Interviewer: One side of this site has a tryptophan, a broad aromatic ring for a binder to lie against. It belongs to our target, a response regulator receiver domain-containing protein from Desulfoluna, and the design facing it is a 73-residue minibinder.

The target sequence: MVSLLVIDDDEALLNLYRLMLKRQGYRVHTAASGETGIRMFENGDYALVITDLVMGGMSGNGVAEYIRRSEKGVIPIIGVSGTPWQADARHFDAVMEKPVSMKDLVSSIRLLVGPPLEGEVAQRSGGVLRS

The starting binder: EIELILKKMKENLERREENLEDSIDELIEFLSEDSGTSEEDRKIIKDFIKSQAKSYKKRKKEFEEFKREAERQ

This is the structural model for those sequences.
Amino acid sequence: MVSLLVIDDDEALLNLYRLMLKRQGYRVHTAASGETGIRMFENGDYALVITDLVMGGMSGNGVAEYIRRSEKGVIPIIGVSGTPWQADARHFDAVMEKPVSMKDLVSSIRLLVGPPLEGEVAQRSGGVLRS
Amino acid sequence: EIELILKKMKENLERREENLEDSIDELIEFLSEDSGTSEEDRKIIKDFIKSQAKSYKKRKKEFEEFKREAERQ
């Protein structure tokens, strides 16, 4: 099962991420601050990190820079923000504008890490599903 | 300089409104498709919509105040 780390100081948004992404088949872990997110990142194995850019305390640019300098620095990072132009694009694989469409977010996650169930390929097309 | 800031703030506000409308549409679709949406799930969605509406109102108020101050110059 693909594990995601979501970092955002908006608790209502974290709760929505847990609901929506869990229903897509992902295992979702959340952190309410950049500092907590980095601690969780260090102590866990995640396929992808989603982080808010503007947070009280450590910013998402700071979180992303920390991850890039770590042993796990190649892990995909999606930045989300109401001001996406403030992202240091060097640290992010994608940057999305808030409020983020859940369909667009899931599409970006699948592009970066594949389908939520390891070892299976979900076929997405306008045609007939096979198998 | 001030005109550029106002333009950027206005464009951001317009995109926030559009994104909020799209997010609400997605959540309504989720609620209409789902068999067995729990009271807890509905509360999560409600709290999110309230949070985003509050954030939008705050940003709009900040824009209007900044615009009003800029026009007095």

How do they meet?

Designer: Every structure and binding effect here is predicted, and none is measured. The binder's first helix runs past the target's Trp85, Glu97, Pro99 and Ser101 to Met20 and Arg23. Its second helix covers the target's Leu13, Leu16 and Leu19. Each trial edits the best design so far, the incumbent.

Interviewer: Does p.Phe30Gln improve complementarity with the target?

Designer: No, predicted binding worsens. The binder's Phe30, in the first helix, rests against the target's Met20 and Arg23. Glutamine leaves the pose uncertain, so its contacts are unknown, but a flexible amide is probably a poor substitute for that broad nonpolar ring.

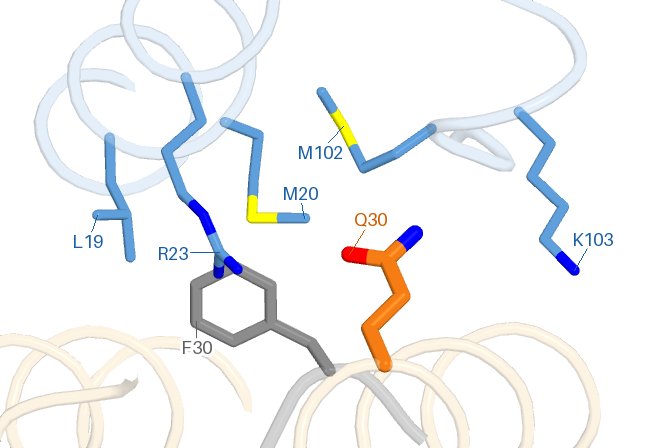
The p.Phe30Gln edit, with the old side chain gray, the new one orange and target residues, including Met20 and Arg23, blue. Each close-up shows one of several predicted models, with close polar atoms joined by dashes; some don't hold up in repeat predictions, and the text doesn't count them.

Interviewer: How would you classify p.Leu27Asn?

Designer: Affinity-reducing, in the prediction. The binder's Leu27 sits a turn before Phe30 and also touches the target's Met20. No reliable pose emerges with asparagine. It resembles leucine in shape, but its polar end presumably has little to gain from a methionine.

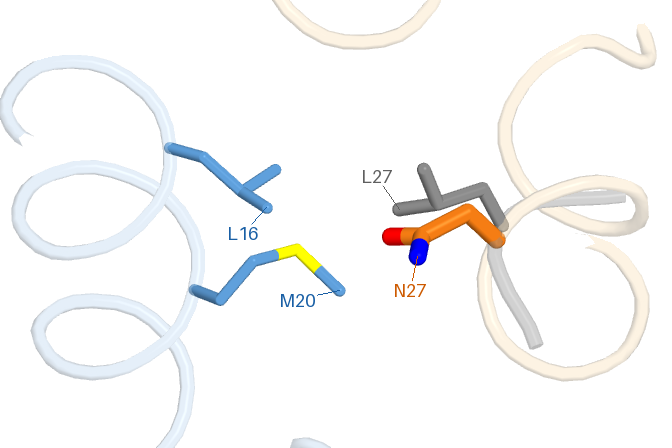
The p.Leu27Asn edit beside the target's Leu16 and Met20.

Interviewer: What would you expect from p.Glu26Asp?

Designer: Weaker binding, likely. In the first helix, the binder's Glu26 lies against the target's Ser101 and hydrogen-bonds to it and to the Met102 backbone. Aspartate keeps both bonds and adds one to the Lys103 backbone, while its packing shifts from Ser101 to Lys103. Those contacts don't explain the loss, though the shorter side chain might need a less favorable geometry to make them.

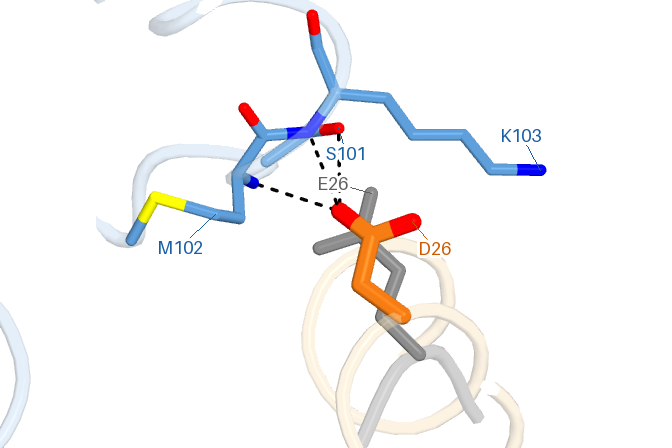
The p.Glu26Asp edit with the target's Ser101, Met102 and Lys103.

Interviewer: Would p.Asn12Leu be a step backward?

Designer: Yes, modelled binding worsens. The binder's Asn12 does two jobs in the first helix, leaning on the target's Trp85 and hydrogen-bonding to the Gly82 backbone. The leucine variant can't be placed with confidence. Leucine could suit a tryptophan, but its side chain cannot form that hydrogen bond, which may be the cost.

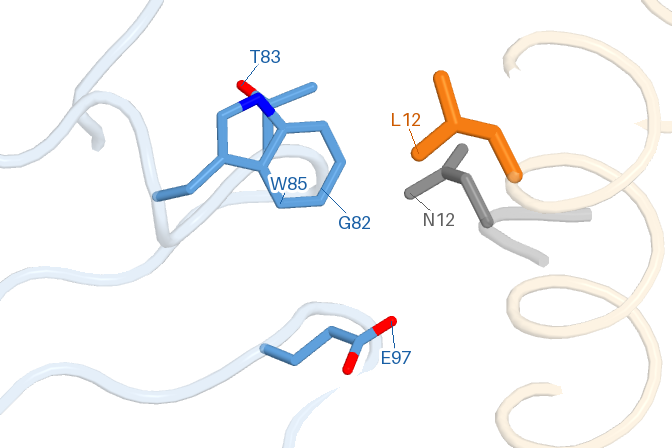
The p.Asn12Leu edit near the target's Gly82, Thr83, Trp85 and Glu97.

Interviewer: What is the net effect of p.Arg15Lys on the incumbent?

Designer: A net loss in predicted binding. The binder's Arg15 packs against Glu97, on a target strand, and forms a salt bridge with it. Lysine keeps the charge, yet the pose becomes doubtful. I infer that arginine's reach and flat, multi-donor tip matter too.

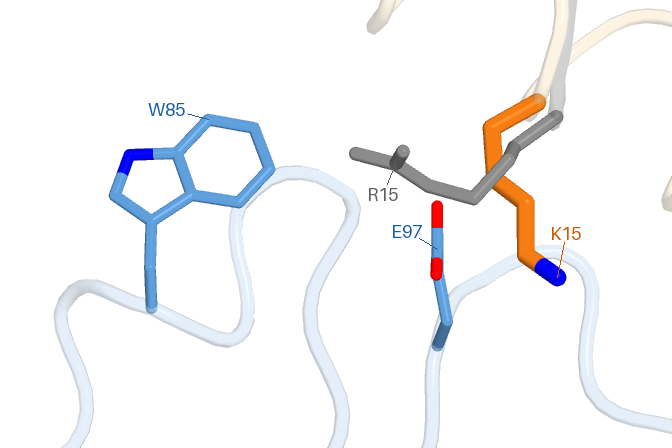
The p.Arg15Lys edit with the target's Trp85 and Glu97.

Interviewer: What does p.Asn19Leu do to affinity?

Designer: It leaves predicted affinity about where it was. The binder's Asn19, midway along the first helix, touches the target's Pro99. Leucine keeps that contact and reaches Glu97, while the binder's Leu27 picks up the target's Leu16. The extra packing brings no clear benefit, so the incumbent keeps asparagine.

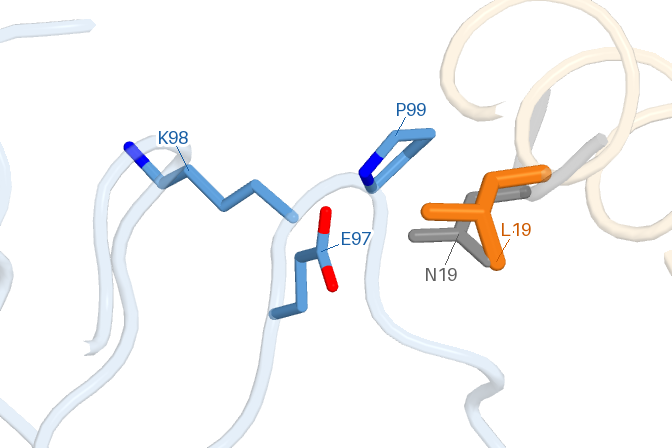
The p.Asn19Leu edit alongside the target's Glu97, Lys98 and Pro99.

Interviewer: Does p.Leu27Gln give a better fit?

Designer: No, computed binding is far worse. Leucine's contact with the target's Met20 gives way to an unresolved pose. Glutamine is longer than asparagine but still ends in an amide, which suggests that extra reach cannot make up for polarity on this greasy surface.

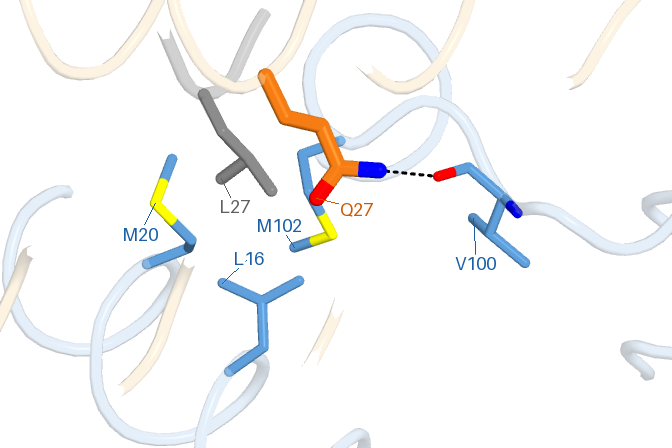
The p.Leu27Gln edit among the target's Leu16, Met20, Val100 and Met102.

Interviewer: Is p.Asn12His affinity-enhancing, affinity-reducing or neutral?

Designer: It is predicted to be affinity-reducing. Histidine only grazes the target's Gly82, losing both the backbone hydrogen bond and the contact with Trp85. It can form hydrogen bonds in principle, so the trouble may be that its bulkier ring cannot present a donor where asparagine does.

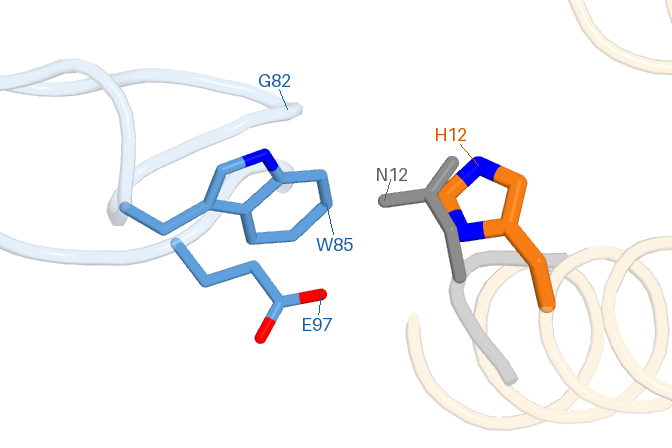
The p.Asn12His edit near the target's Gly82, Trp85 and Glu97.

Interviewer: What should we expect if the binder takes p.Asp41Glu?

Designer: Expect roughly unchanged binding. The binder's Asp41, early in the second helix, touches the target's Leu19 and forms a salt bridge with Arg23. Glutamate does both as well, perhaps because the flexible arginine can accommodate either length. The incumbent keeps aspartate.

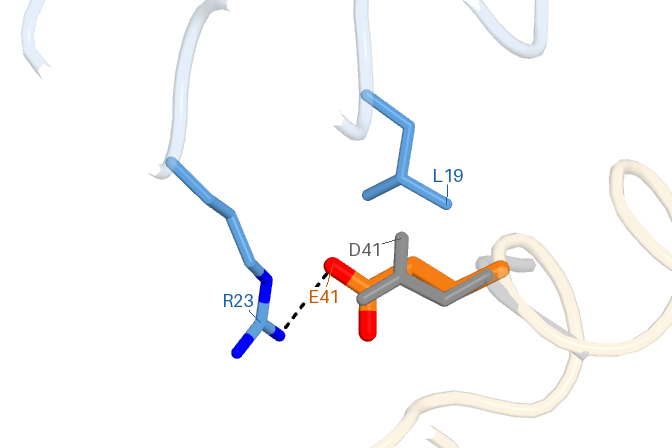
The p.Asp41Glu edit with the target's Leu19 and Arg23.

Interviewer: Would p.Leu27Lys set the binder back?

Designer: Yes, predicted binding falls sharply. Leucine lies against the target's Met20, whereas lysine yields no trustworthy arrangement. Despite its hydrocarbon stem, lysine carries a charge that is probably costly to bury among these nonpolar side chains.

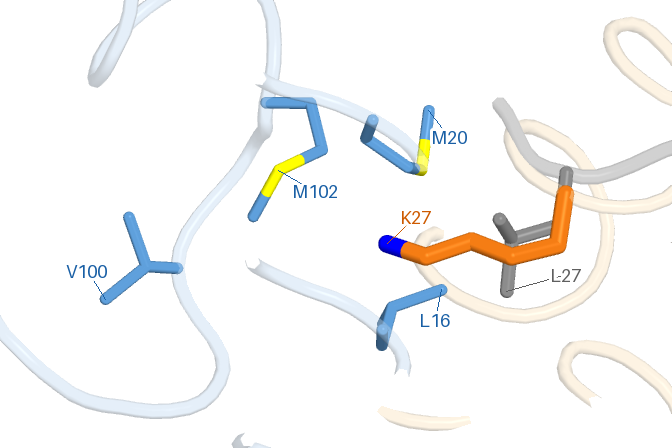
The p.Leu27Lys edit among the target's Leu16, Met20, Val100 and Met102.

Interviewer: And the net effect of p.Leu27Phe?

Designer: A net loss in modelled binding, though smaller than with glutamine or lysine. Again the pose is uncertain, so I can't say whether the contact with the target's Met20 survives. Phenylalanine is hydrophobic but larger and more rigid, suggesting that this spot selects for leucine's shape as well as its chemistry.

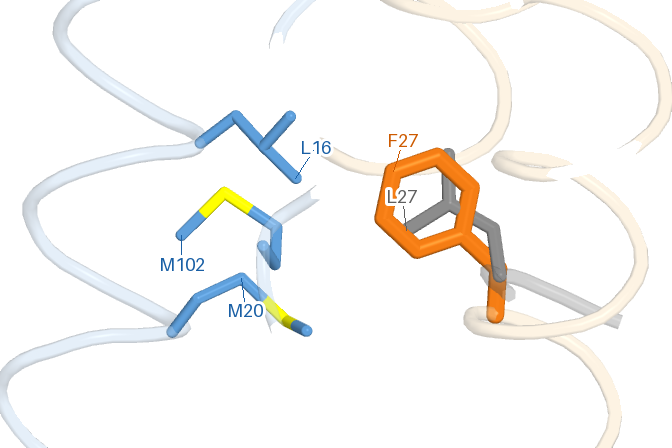
The p.Leu27Phe edit beside the target's Leu16, Met20 and Met102.

Interviewer: How does p.Arg16Phe affect affinity?

Designer: It raises predicted affinity. In the first helix, the binder's Arg16 touches the target's Gly82 without forming a salt bridge. Phenylalanine lies against Pro99 instead. Aromatic rings pair well with proline, so the gain plausibly comes from trading an unpartnered charge for nonpolar packing. This variant becomes the incumbent.

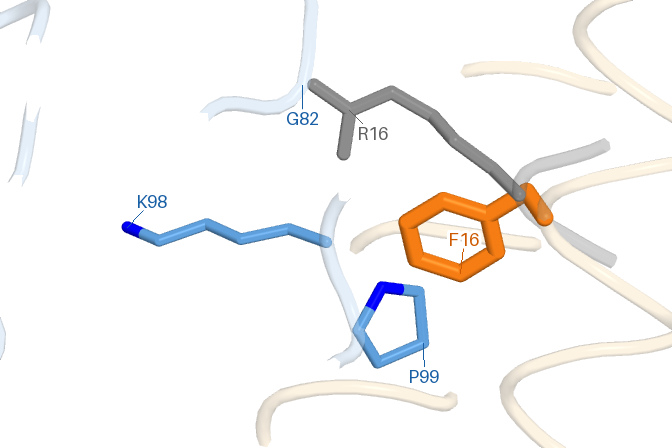
The p.Arg16Phe edit with the target's Gly82, Lys98 and Pro99.

Interviewer: Does p.Ile5Leu improve the interface?

Designer: No, computed binding is about the same. Near the start of the binder's first helix, neither isoleucine nor leucine keeps steady contact with the target. The binder's Asn12 gains a hydrogen bond to the target's Glu97, but without a clear payoff, and the edit is not kept.

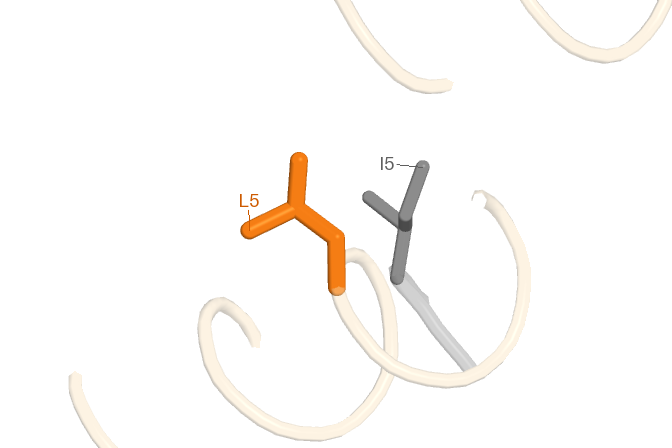
The p.Ile5Leu edit, with no target residue near enough to draw.

Interviewer: Which class does p.Phe48Tyr fall into?

Designer: Affinity-enhancing, as modelled. The binder's Phe48, in the second helix, sits against the target's Leu13 and Leu16, and tyrosine keeps both contacts. The ring still suits those leucines, but no hydrogen bond to the target appears for the added hydroxyl, so the contacts leave the gain unexplained. Tyr48 joins Phe16 in the incumbent.

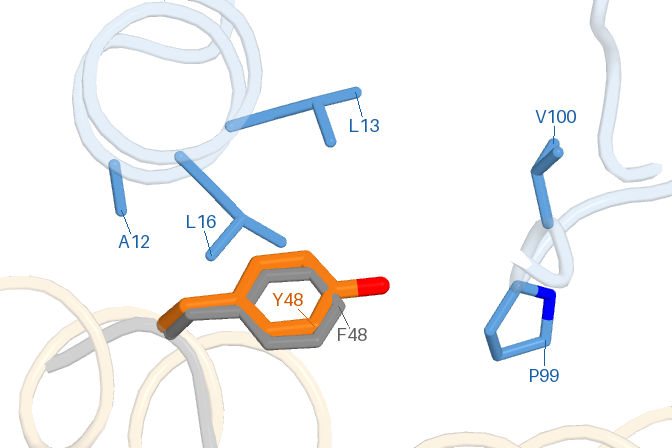
The p.Phe48Tyr edit with the target's Ala12, Leu13, Leu16, Pro99 and Val100.

Interviewer: What would you expect with p.Arg59Leu?

Designer: Stronger binding, probably. The binder's Arg59, farther along the second helix, only brushes the target's Gly82, and leucine just skims Gly82 and Thr83. The larger changes lie elsewhere. The binder's Lys8 and Met9 settle against the target's Trp85, and its Ser51 recovers a hydrogen bond to the target's Asp10 that the starting design had. Its Ile44 loses touch with the target's Leu19. Replacing a long, charged side chain may let the helices sit a little differently. The edit is carried forward.

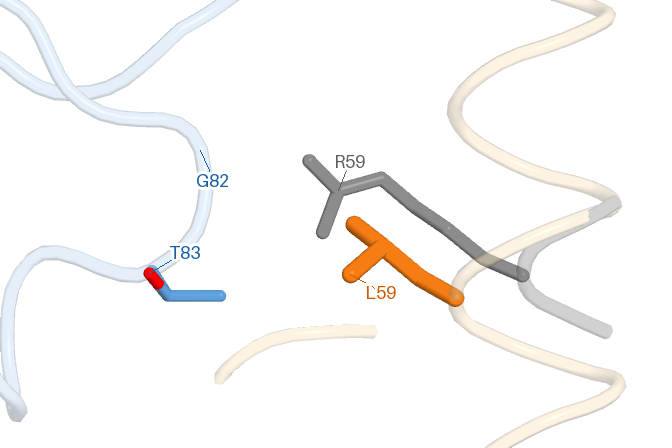
The p.Arg59Leu edit near the target's Gly82 and Thr83.

Interviewer: Is p.Asn12Asp a step backward from that incumbent?

Designer: Yes, predicted binding weakens. Aspartate loses the hydrogen bond to the target's Gly82 backbone and scarcely reaches Trp85. The binder's Lys8 and Met9 also leave that tryptophan, and Ser51 loses its bond to the target's Asp10. Aspartate has asparagine's shape but is charged and lacks the amide donor. Together with leucine and histidine, it suggests a need for a compact, neutral donor.

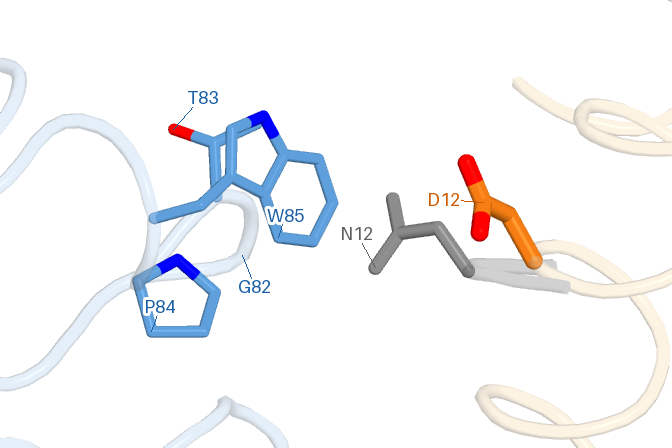
The p.Asn12Asp edit beside the target's Gly82, Thr83, Pro84 and Trp85.

Interviewer: What is the net effect of p.Tyr48Ile?

Designer: A large net loss in predicted binding. Isoleucine still touches the target's Leu13 and Leu16 and adds Ala12, but the binder's Leu27 loses its contact with the target's Met20. Since both phenylalanine and tyrosine fare better, I infer that a large flat ring fills this space, and supports the neighboring packing, in a way a short branched side chain cannot.

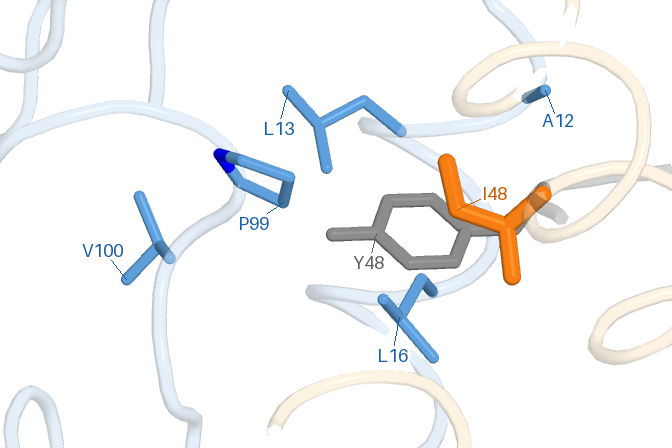
The p.Tyr48Ile edit with the target's Ala12, Leu13, Leu16, Pro99 and Val100.

Interviewer: What does p.Lys57Glu do to affinity?

Designer: It leaves computed affinity essentially alone. Neither lysine nor glutamate at this position in the binder's second helix makes lasting contact with the target, which probably explains why reversing the charge matters so little. The incumbent keeps lysine.

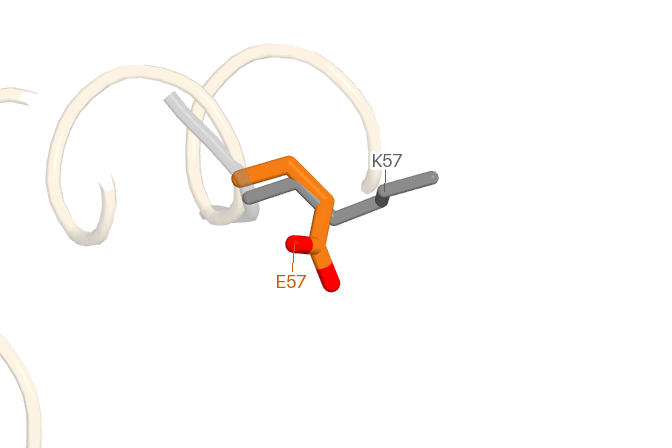
The p.Lys57Glu edit, with no target residue close enough to show.

Interviewer: Which design comes out best overall?

Designer: The one combining p.Arg16Phe, p.Phe48Tyr and p.Arg59Leu. It is predicted to bind far better than the start, and its modelled interface is confident. In it, the binder's Phe16 touches the target's Gly82, Lys98 and Pro99, and the binder's Gln52 also reaches Pro99.

The final sequence: EIELILKKMKENLERFEENLEDSIDELIEFLSEDSGTSEEDRKIIKDYIKSQAKSYKKLKKEFEEFKREAERQ

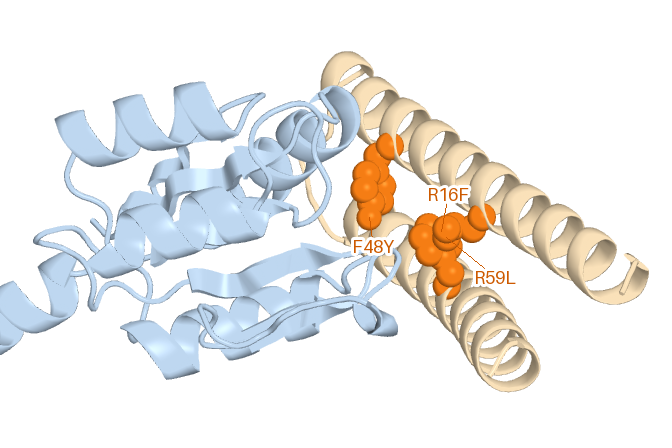
The whole final complex, with the target pale blue, the binder pale orange and side chains that differ from the start as orange spheres.

Interviewer: So what does this target want from a binder?

Designer: The predictions favor well-fitted nonpolar packing. On the binder, that means Leu27 and Phe30 against the target's Met20, Phe16 against its Pro99, and an aromatic at position 48, preferably tyrosine, over its Leu13 and Leu16. Leucine is favored over arginine at binder position 59, perhaps indirectly.

They also favor particular polar side chains: the binder's Asn12 for the target's Gly82 backbone and Trp85, Arg15 for its Glu97, and Glu26 for its Ser101 and Met102 backbone. Either acid serves at binder position 41, opposite the target's Arg23, and positions 5, 19 and 57 tolerate the swaps tried.

What they disfavor on the binder is a polar, charged or oversized residue at 27, giving up the ring at 30 or 48, and replacing Asn12, Arg15 or Glu26 even with a close chemical relative. An added contact is not enough by itself to improve predicted binding.